# Antibody variants against Coemansia Tctex-1

The surface that this antibody Fv covers on Tctex-1 from Coemansia is mostly helical. Two helical stretches and a little of the loop between them present a mixture of aliphatic, aromatic, polar and charged side chains. All structures here are computer models, and every effect on binding is predicted from them rather than measured.

Target sequence: MSTDTAGTAPPDGLGYSVADIHKILRASVELAITPGEYRHAQLPTLHTNITTYADKKLAQLRPPNCKSIVTCTLVQNTGAGFHLANAMHWDGERDSVTTYKHETDGLVAVVSAYMVRCQ

Starting Fv: VH: QVQLQQSGPRLVRPSQTLSLTCAISGDSISRSGSLWSWIRQSPSRGLEWLGRTYVIIPLFDDYAVSVKSRITVNPDTSRNQFTLQLNSVTPEDTALYYCARMRLIFTSLSMYLDYWGQGTLVTVSS VL: QSALTQPASVSGSPGQSITISCTGTSSDVVLIDKLSWYQQHPDKAPKVLLYEVSKRPSGVSSRFSGSKSGNTASLTISGLQAEDQADYHCSSEANLNEFVFGGGTKLTVL

Predicted structure:
């Protein structure tokens, strides 16, 4: 239900642009990863940098009654491949997931932001 | 040791394009956590940040509102340098121009300018 | 108009401590927690003294310290020396992905 009975009610939709979320995810990955060889010892730092950047940027954009979850998967790019899948039981007009995949010769990064409206 | 060396013309005529180059030594323009920025300084406006490039994501480059319609910061990763391009200059663009490395602290989103070029005084007049 | 306000000038005598303030117009516009300080001597490029309010890069004297209260950050210089005579600038991230500087403070060492 709308929370503003005296003026403009909050929109029923997402309350943010999915394109802006995508920009945040792309920035989180591409700013953190230096082009070059895969370095396994750097993964904990990369995970922290990517997820923290994305989380803090999403906080500046999301509505007050929205929670966000950021996931970051980093896999050495050996050519073996891998699969990720999601299942959501939610309100597609108020909830969203946005995913950005970044691939270099040595590393595959998949970052997702789940934006869930809470009441 | 990181050093930023500036080059470019010191006199530009009104309505032309101001173009300055910043060459980087001791670091890679593509190093993670670093952005590359231009700043100018004049007696009337003090220090004024102009823009920054994220290098590999040009669409996300940020520019100061005051110059946004006229400015581009262009990285050149093959030469390890970046340029400032400011179009349609007027005498009000006369200033001391600096390039600088901008560090991003991912955990706080703080940014600061840790290495600066030597400065180039650019005069815009006919 | 700058979103960060600094006094135009401050002065102090050798050996004293002085404080330079930098005040944001509001926390919705300027993020004081991300504020940095720069020292600039005549005819030279600025040099970073502090970042994230109070953190000192390697090579910066411990005489330079920083703090915040509300929307105001402060740079404190203890044991003032003649070489501290310079311009001091604060800067921070502003909303809309802009980086902004304060107007600068001229420190005179008497």
């Amino acid at each position: 239900m709308s929370t503003d009975t005296a003026g403009t009610a909050p929109p029923d939709g997402l309350g943010y642009s999915v394109a802006d979320i995508h920009k945040i995810l792309r920035a989180s990955v591409e700013l953190a990863i230096t082009p070059g060889e895969y370095r396994h010892a750097q993964l904990p730092t990369l995970h922290t940098n990517i997820t923290t950047y994305a989380d803090k940027k999403l906080a500046q954009l999301r509505p007050p009654n929205c929670k966000s979850i950021v996931t970051c998967t980093l896999v050495q790019n050996t050519g073996a491949g891998f699969h990720l899948a999601n299942a959501m039981h939610w309100d597609g007009e108020r909830d969203s997931v946005t995913t950005y995949k970044h691939e270099t010769d040595g590393l595959v990064a998949v970052v997702s932001a789940y934006m869930v409206r809470c009441q | 040791q990181v050093q930023l060396q500036q080059s470019g013309p010191r006199l530009v005529r009104p309505s032309q394009t101001l173009s300055l180059t910043c060459a980087i030594s001791g670091d890679s323009i593509s190093r993670s956590g670093s952005l590359w920025s231009w700043i100018r300084q004049s007696p009337s406006r003090g220090l004024e940040w102009l823009g920054r490039t994220y290098v590999i994501i040009p669409l996300f480059d940020d520019y100061a509102v005051s110059v946004k319609s006229r400015i581009t910061v262009n990285p050149d990763t093959s030469r390890n340098q970046f340029t400032l391009q400011l179009n349609s200059v007027t005498p009000e663009d006369t200033a001391l121009y600096y390039c600088a490395r901008m560090r991003l602290i991912f955990t706080s989103l703080s940014m600061y300018l840790d290495y600066w070029g030597q400065g180039t005084l650019v005069t815009v007049s006919s | 108009q700058s979103a960060l306000t600094q006094p135009a000038s401050v002065s102090g005598s050798p050996g004293q401590s002085i404080t330079i303030s930098c005040t944001g117009t509001s926390s919705d516009v300027v993020l004081i927690d991300k504020l940095s300080w720069y020292q600039q001597h005549p005819d030279k490029a600025p040099k970073v003294l502090l970042y994230e309010v109070s953190k000192r890069p390697s090579g910066v004297s411990s005489r330079f310290s920083g703090s915040k209260s509300g929307n105001t950050a402060s740079l404190t210089i203890s044991g003032l020396q003649a070489e501290d005579q310079a311009d001091y600038h604060c800067s921070s991230e502003a909303n809309l992905n802009e980086f902004v500087f304060g107007g600068g403070t001229k420190l005179t060492v008497l």

Binder residues carry HC for the heavy chain or LC for the light chain, and residues without a prefix belong to the target. Numbering runs sequentially along each chain, without an antibody numbering scheme. Each round makes one edit to the incumbent, the best design so far, and is judged against it. The starting Fv cannot be placed on the target with any confidence.

1. With HC S108→G, in CDR-H3, predicted binding comes out weaker than for the incumbent. Neither version has a reliable placement, so there are no contacts to compare. Glycine removes a hydroxyl and gives the backbone more freedom, which could make the loop harder to order, though that is only a general expectation. The serine stays.

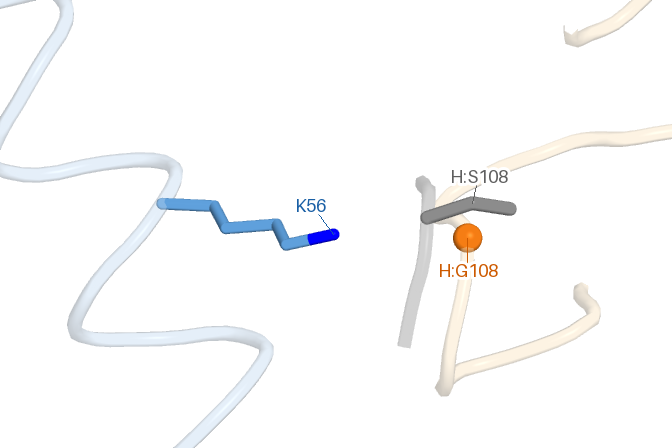
HC S108→G near target K56, with the old side chain in gray, the new one in orange and the target in blue. The close-ups each come from a single predicted structure, whose polar contacts are dashed; some don't hold up in repeat predictions, and the text doesn't count them.

2. HC S32→I, in CDR-H1, appears detrimental to predicted binding. A small side chain that can make hydrogen bonds gives way to a larger, branched hydrocarbon that cannot. The complex is uncertain before and after, so we cannot tell whether bulk or lost polarity is responsible, and the edit is dropped.

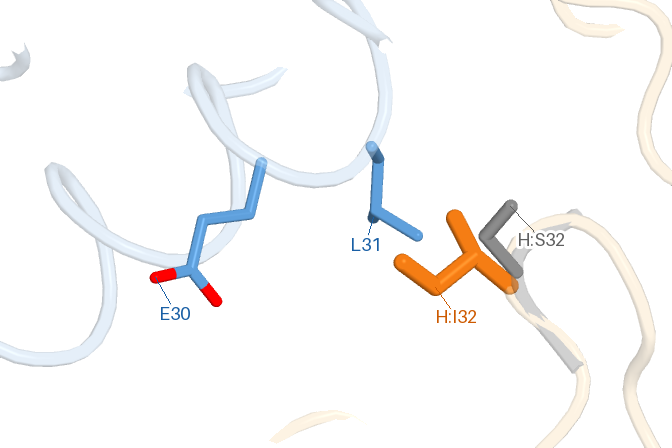
HC S32→I near target E30 and L31, with the old binder laid onto the new pose.

3. The HC L109→Y form of the binder, altered in CDR-H3, is predicted to grip the target less tightly. Tyrosine offers plenty of nonpolar surface, but as a flat ring with a polar tip, quite unlike leucine in shape. With no dependable pose for either form, the structures offer no explanation. The leucine is retained.

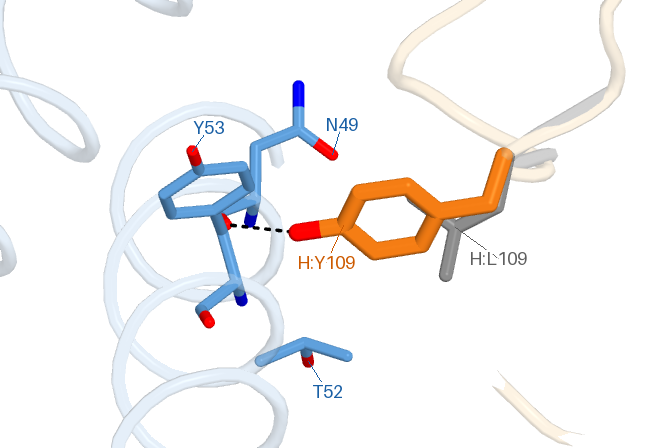
HC L109→Y near target N49, T52 and Y53, with the old binder superposed on the new pose.

4. As for HC F106→L, also in CDR-H3, the binder ends up binding worse in the prediction. The side chain stays hydrophobic while losing its ring and some volume. Again the Fv finds no settled position, so I cannot assign the loss to a particular contact. The starting design remains the incumbent.

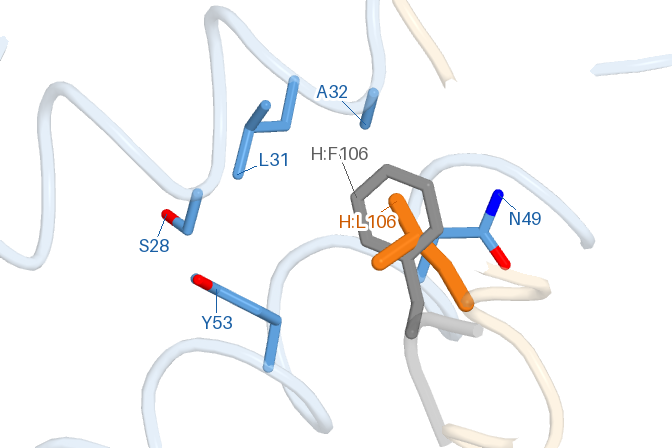
HC F106→L with target S28, L31, A32, N49 and Y53.

5. The HC F60→Y variant, edited in CDR-H2, is predicted to bind more strongly than the incumbent. Where the phenylalanine form had no trustworthy placement, this one has a defined pose, with HC Y60 resting against A27 on the first helical stretch. Alanine's small side chain lets a ring lie close to a helix. The only chemical addition is a hydroxyl, which may suit a partly polar environment, although it has no evident hydrogen-bond partner in this model. The edit is carried forward.

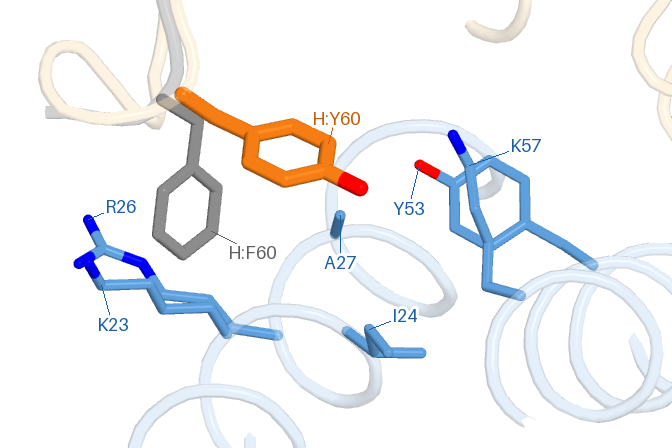
HC F60→Y with target K23, I24, R26, A27, Y53 and K57.

6. With HC Y54→W, in CDR-H2, the design is expected to rank far below the incumbent as a binder. The tyrosine lies against L31, and once tryptophan replaces it the complex can no longer be modelled reliably. Both residues are aromatic, so a plausible reading is that the larger indole has the wrong shape for the space beside that leucine. HC Y54 stays.

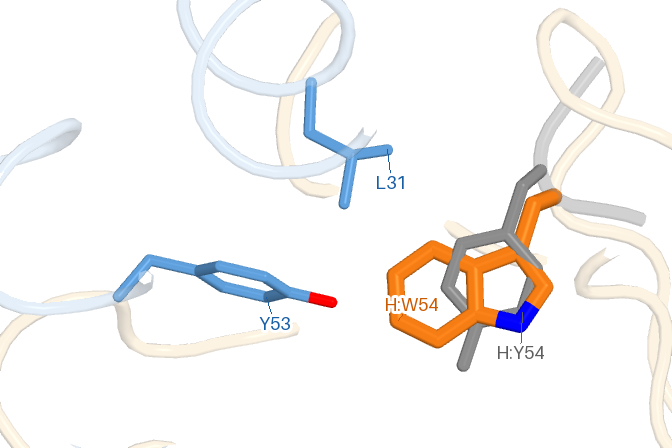
HC Y54→W beside target L31 and Y53.

7. With LC V30→E, in CDR-L1, computed binding comes out far stronger than for the incumbent. Neither the valine nor the glutamate holds a consistent contact with the target in this comparison. Elsewhere, HC S32 actually loses its packing on A32 and a backbone-mediated hydrogen bond with T34, so the contacts do not account for the gain. The covered surface is rich in basic residues, and an added negative charge may complement them at a distance. The incumbent now carries HC F60→Y/LC V30→E.

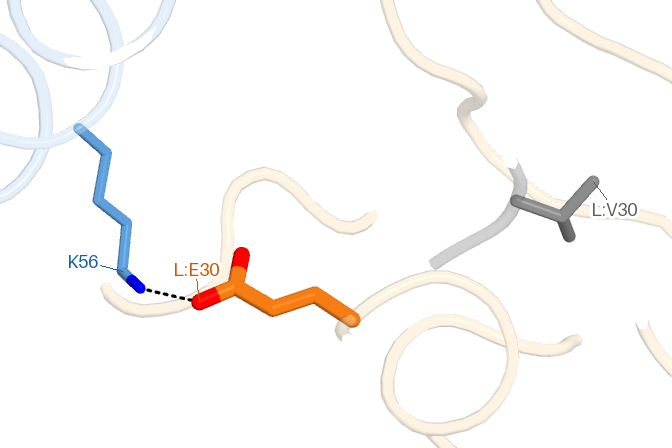
LC V30→E near target K56, with the old binder laid onto the new pose.

8. HC F106→Y appears severely detrimental to predicted binding. In the incumbent, this CDR-H3 phenylalanine sits among L31, A32, N49 and Y53, touching both helical stretches at once. With tyrosine there is no longer a credible pose. I suspect that the site has neither room nor a suitable partner for the hydroxyl, which would have to shed its water to enter. The edit is discarded.

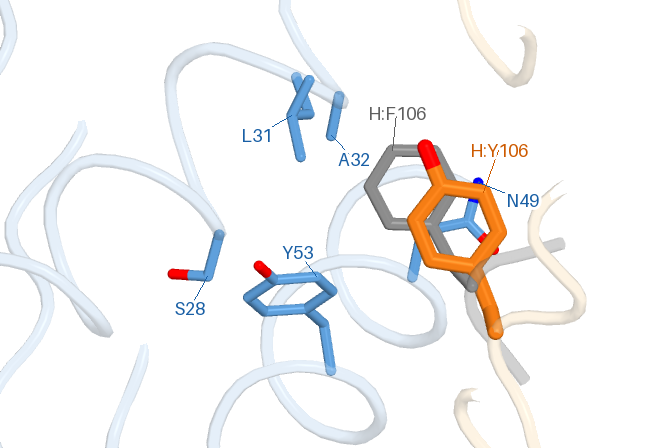
HC F106→Y among target S28, L31, A32, N49 and Y53.

9. The HC Y60→V form is modelled as gripping the target far less tightly. In the incumbent, the tyrosine lies along K23 and A27 and hydrogen bonds to Y53, whereas valine touches only I24, and the pose shifts. New packing appears between HC Y54 and Y53, HC I57 and K23, and HC L59 and D20. Meanwhile L31 loses both HC I57 and its main-chain hydrogen bond with HC G33, and HC L104 comes away from Y53. Valine is presumably too short to span the helices, and the new contacts seem a poor exchange. The tyrosine is kept.

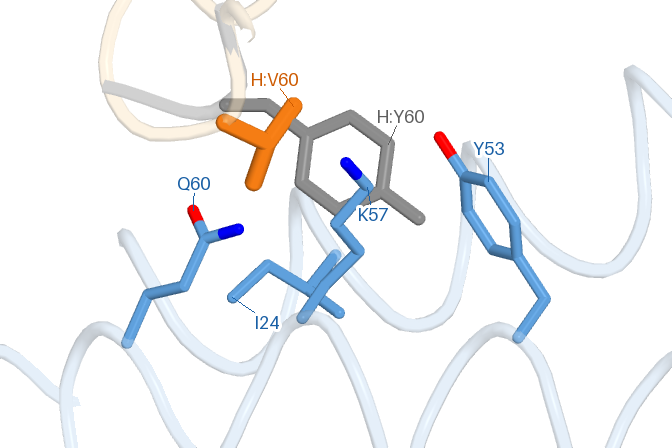
HC Y60→V with target I24, Y53, K57 and Q60, the old binder superposed on the new pose.

10. As for HC L109→S, the binder is predicted to end up binding worse. The leucine rests on Y53, K56 and K57 of the second helical stretch, while serine only grazes Y53 and K56. Lysines are charged at their tips, but their methylene stems can form a hydrophobic surface with a neighboring ring. Serine probably leaves that surface uncovered, and the incumbent stands.

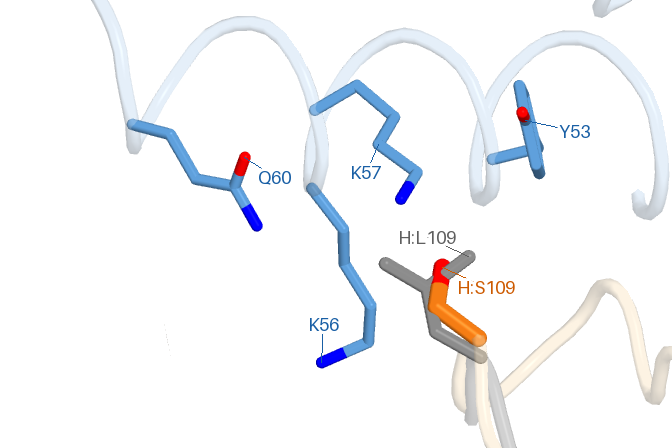
HC L109→S beside target Y53, K56, K57 and Q60.

11. The HC P58→V variant, edited in CDR-H2, is computed to bind less strongly than the incumbent. Proline leans against R26, but valine keeps no persistent contact with the target. The two are similar in size and both nonpolar, which suggests that the ring's shape, or its restraint on the backbone, is what counts. The proline stays.

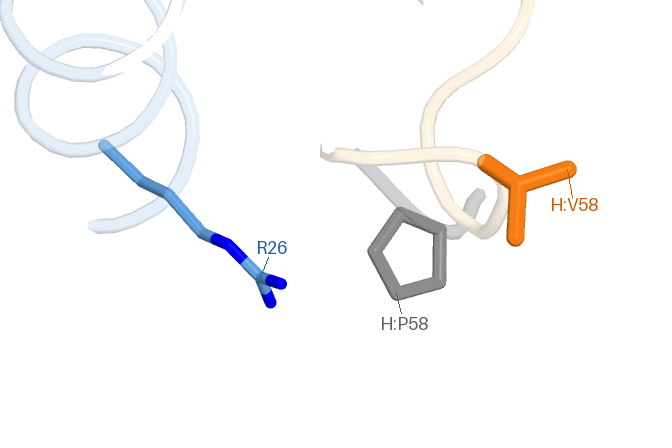
HC P58→V next to target R26.

12. With HC P58→Q, the design is expected to rank far below the incumbent as a binder. Glutamine also gives up the contact with R26 without finding another, and this time the hydrogen bond from HC Y60 to Y53 disappears too. An effect two residues away fits the idea that proline holds this part of CDR-H2 in shape, and it may explain the larger penalty. The incumbent is unchanged.

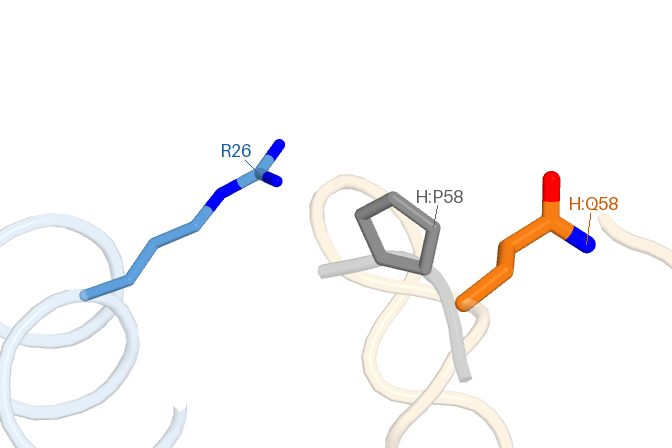
HC P58→Q next to target R26.

13. With HC Y54→M, predicted binding comes out far weaker than for the incumbent. Methionine still reaches L31, as tyrosine does, but nearby HC I57 loses its hold on A27 and L31. The tyrosine ring may therefore brace its own loop as well as touch the target. Taken with the tryptophan result, this points to a shape requirement that neither a flexible chain nor a larger ring meets. The edit is dropped.

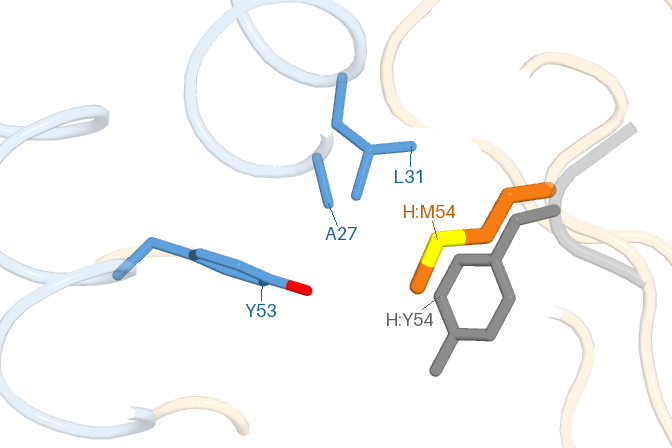
HC Y54→M with target A27, L31 and Y53.

14. HC F106→E appears highly detrimental to computed binding. The phenylalanine fills the site lined by L31, A32, N49 and Y53, and the glutamate variant cannot be placed with confidence. Burying a carboxylate without a countercharge is costly, and none of those residues supplies one. As with tyrosine, the likely trouble is a polar group in a largely nonpolar site. The incumbent stands.

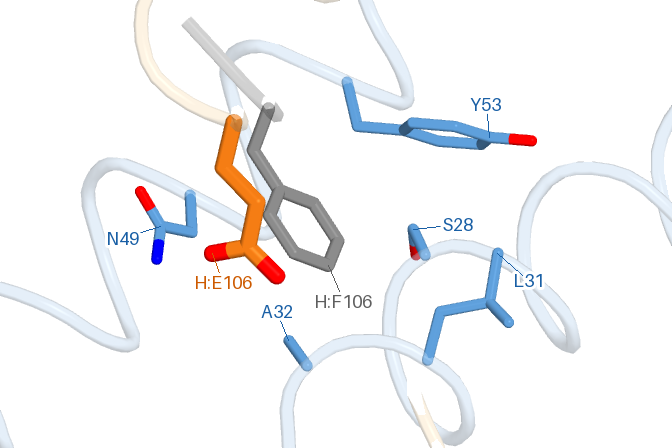
HC F106→E among target S28, L31, A32, N49 and Y53, with the variant laid onto the earlier design's pose.

15. The HC F106→L form of the present incumbent is predicted to grip the target more tightly. Leucine keeps the same partners, L31, A32, N49 and Y53, and neighboring HC T107 gains packing on N49. The main-chain bond between HC G33 and L31 is lost, as is the packing of HC I57 on R26 and HC L104 on Y53. A smaller hydrophobe may let CDR-H3 seat more comfortably, though this mixed exchange does not settle the matter. The same edit was unfavorable in round 4, before HC Y60 and LC E30 were present, so its value depends on the background. This time it is carried forward.

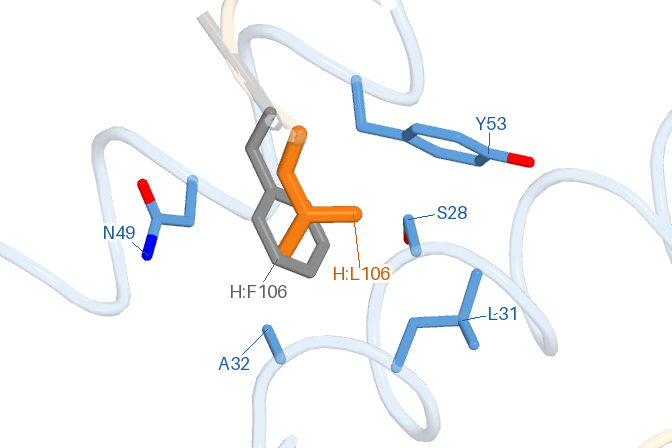
HC F106→L among target S28, L31, A32, N49 and Y53.

16. As for HC L104→Y, in CDR-H3, the binder ends up binding worse in the calculation. The leucine only brushes L31 and Y53. Tyrosine packs against L31 and hydrogen bonds to its backbone, and HC I57 recovers its contact with R26. These additions do not explain a loss; strain or the cost of dehydrating the hydroxyl might outweigh them. HC L104 is retained.

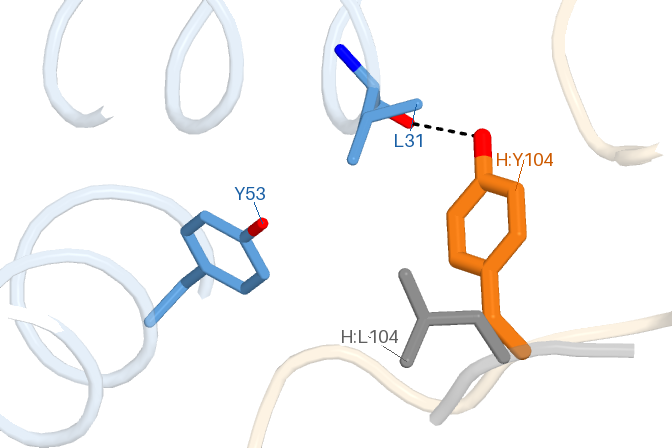
HC L104→Y beside target L31 and Y53.

17. The HC Y60→F variant, which restores the starting residue, is predicted to bind far less strongly than the incumbent. Phenylalanine still lies on K23 and A27 and adds I24, while HC I57 picks up R26. However, the hydrogen bond to Y53 goes with the hydroxyl, and the backbone of HC L59 loses its bond to K23. Ring packing alone seems insufficient, and I infer that the hydroxyl fixes the loop's position across the helices. The tyrosine stays.

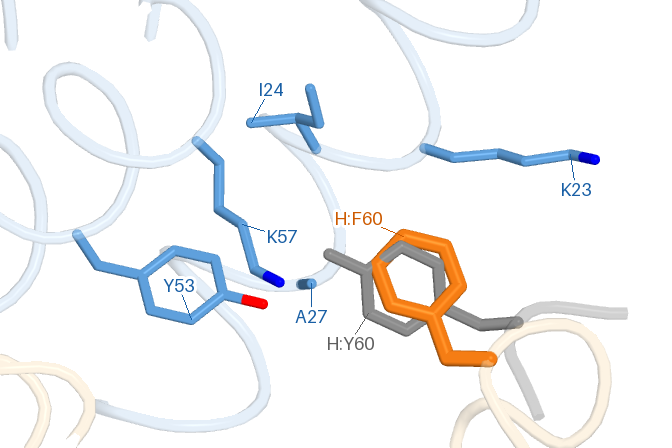
HC Y60→F with target K23, I24, A27, Y53 and K57.

The best design overall is the one from round 15, HC F60→Y/HC F106→L/LC V30→E. It is predicted to bind far better than the start, and its interface is modelled with confidence.

Final Fv: VH: QVQLQQSGPRLVRPSQTLSLTCAISGDSISRSGSLWSWIRQSPSRGLEWLGRTYVIIPLYDDYAVSVKSRITVNPDTSRNQFTLQLNSVTPEDTALYYCARMRLILTSLSMYLDYWGQGTLVTVSS VL: QSALTQPASVSGSPGQSITISCTGTSSDVELIDKLSWYQQHPDKAPKVLLYEVSKRPSGVSSRFSGSKSGNTASLTISGLQAEDQADYHCSSEANLNEFVFGGGTKLTVL

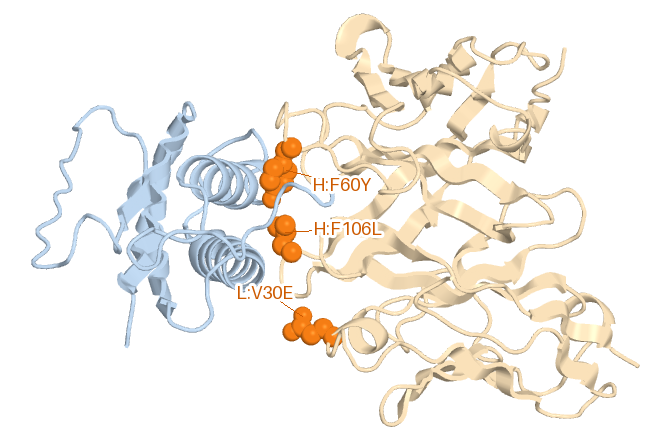
The whole final complex, with the target in pale blue, the binder in pale orange and the side chains that differ from the start as orange spheres.

The predictions favor a binder that lays CDR-H2 along the first helical stretch and ties it to the second. That calls for tyrosine at HC 60, with its ring on K23 and A27 and its hydroxyl bonded to Y53. It also calls for tyrosine at HC 54 against L31 and proline at HC 58 against R26. Around them in the final model, HC I57 covers A27 and L31, HC I56 rests on target E30, and the backbones of HC I56 and HC L59 hydrogen bond to R26 and K23, respectively.

From CDR-H3, the predictions favor nonpolar side chains. Leucine at HC 106 suits the site among L31, A32, N49 and Y53, outranking phenylalanine once the other two edits are present. Leucine at HC 109 covers Y53, K56 and K57, while HC T107 lies on N49 and T52.

Polar contacts complete the interface. Glutamate is strongly preferred to valine at LC 30 and forms a salt bridge with K56 in the final model, although that contact was not consistent when the edit was made. LC N97 hydrogen bonds to K57, and HC S32 to the backbone of I33.

The changes to avoid, on these predictions, are a hydroxyl or negative charge at HC 106, loss of the hydroxyl at HC 60, and replacement of the HC 54 tyrosine or HC 58 proline. Serine at HC 109 and tyrosine at HC 104 are also disfavored, as were glycine at HC 108, isoleucine at HC 32 and tyrosine at HC 109 in the starting background. Extra contacts alone do not ensure stronger predicted binding on this surface, which seems to reward closely fitted hydrophobes with well-placed polar groups around them.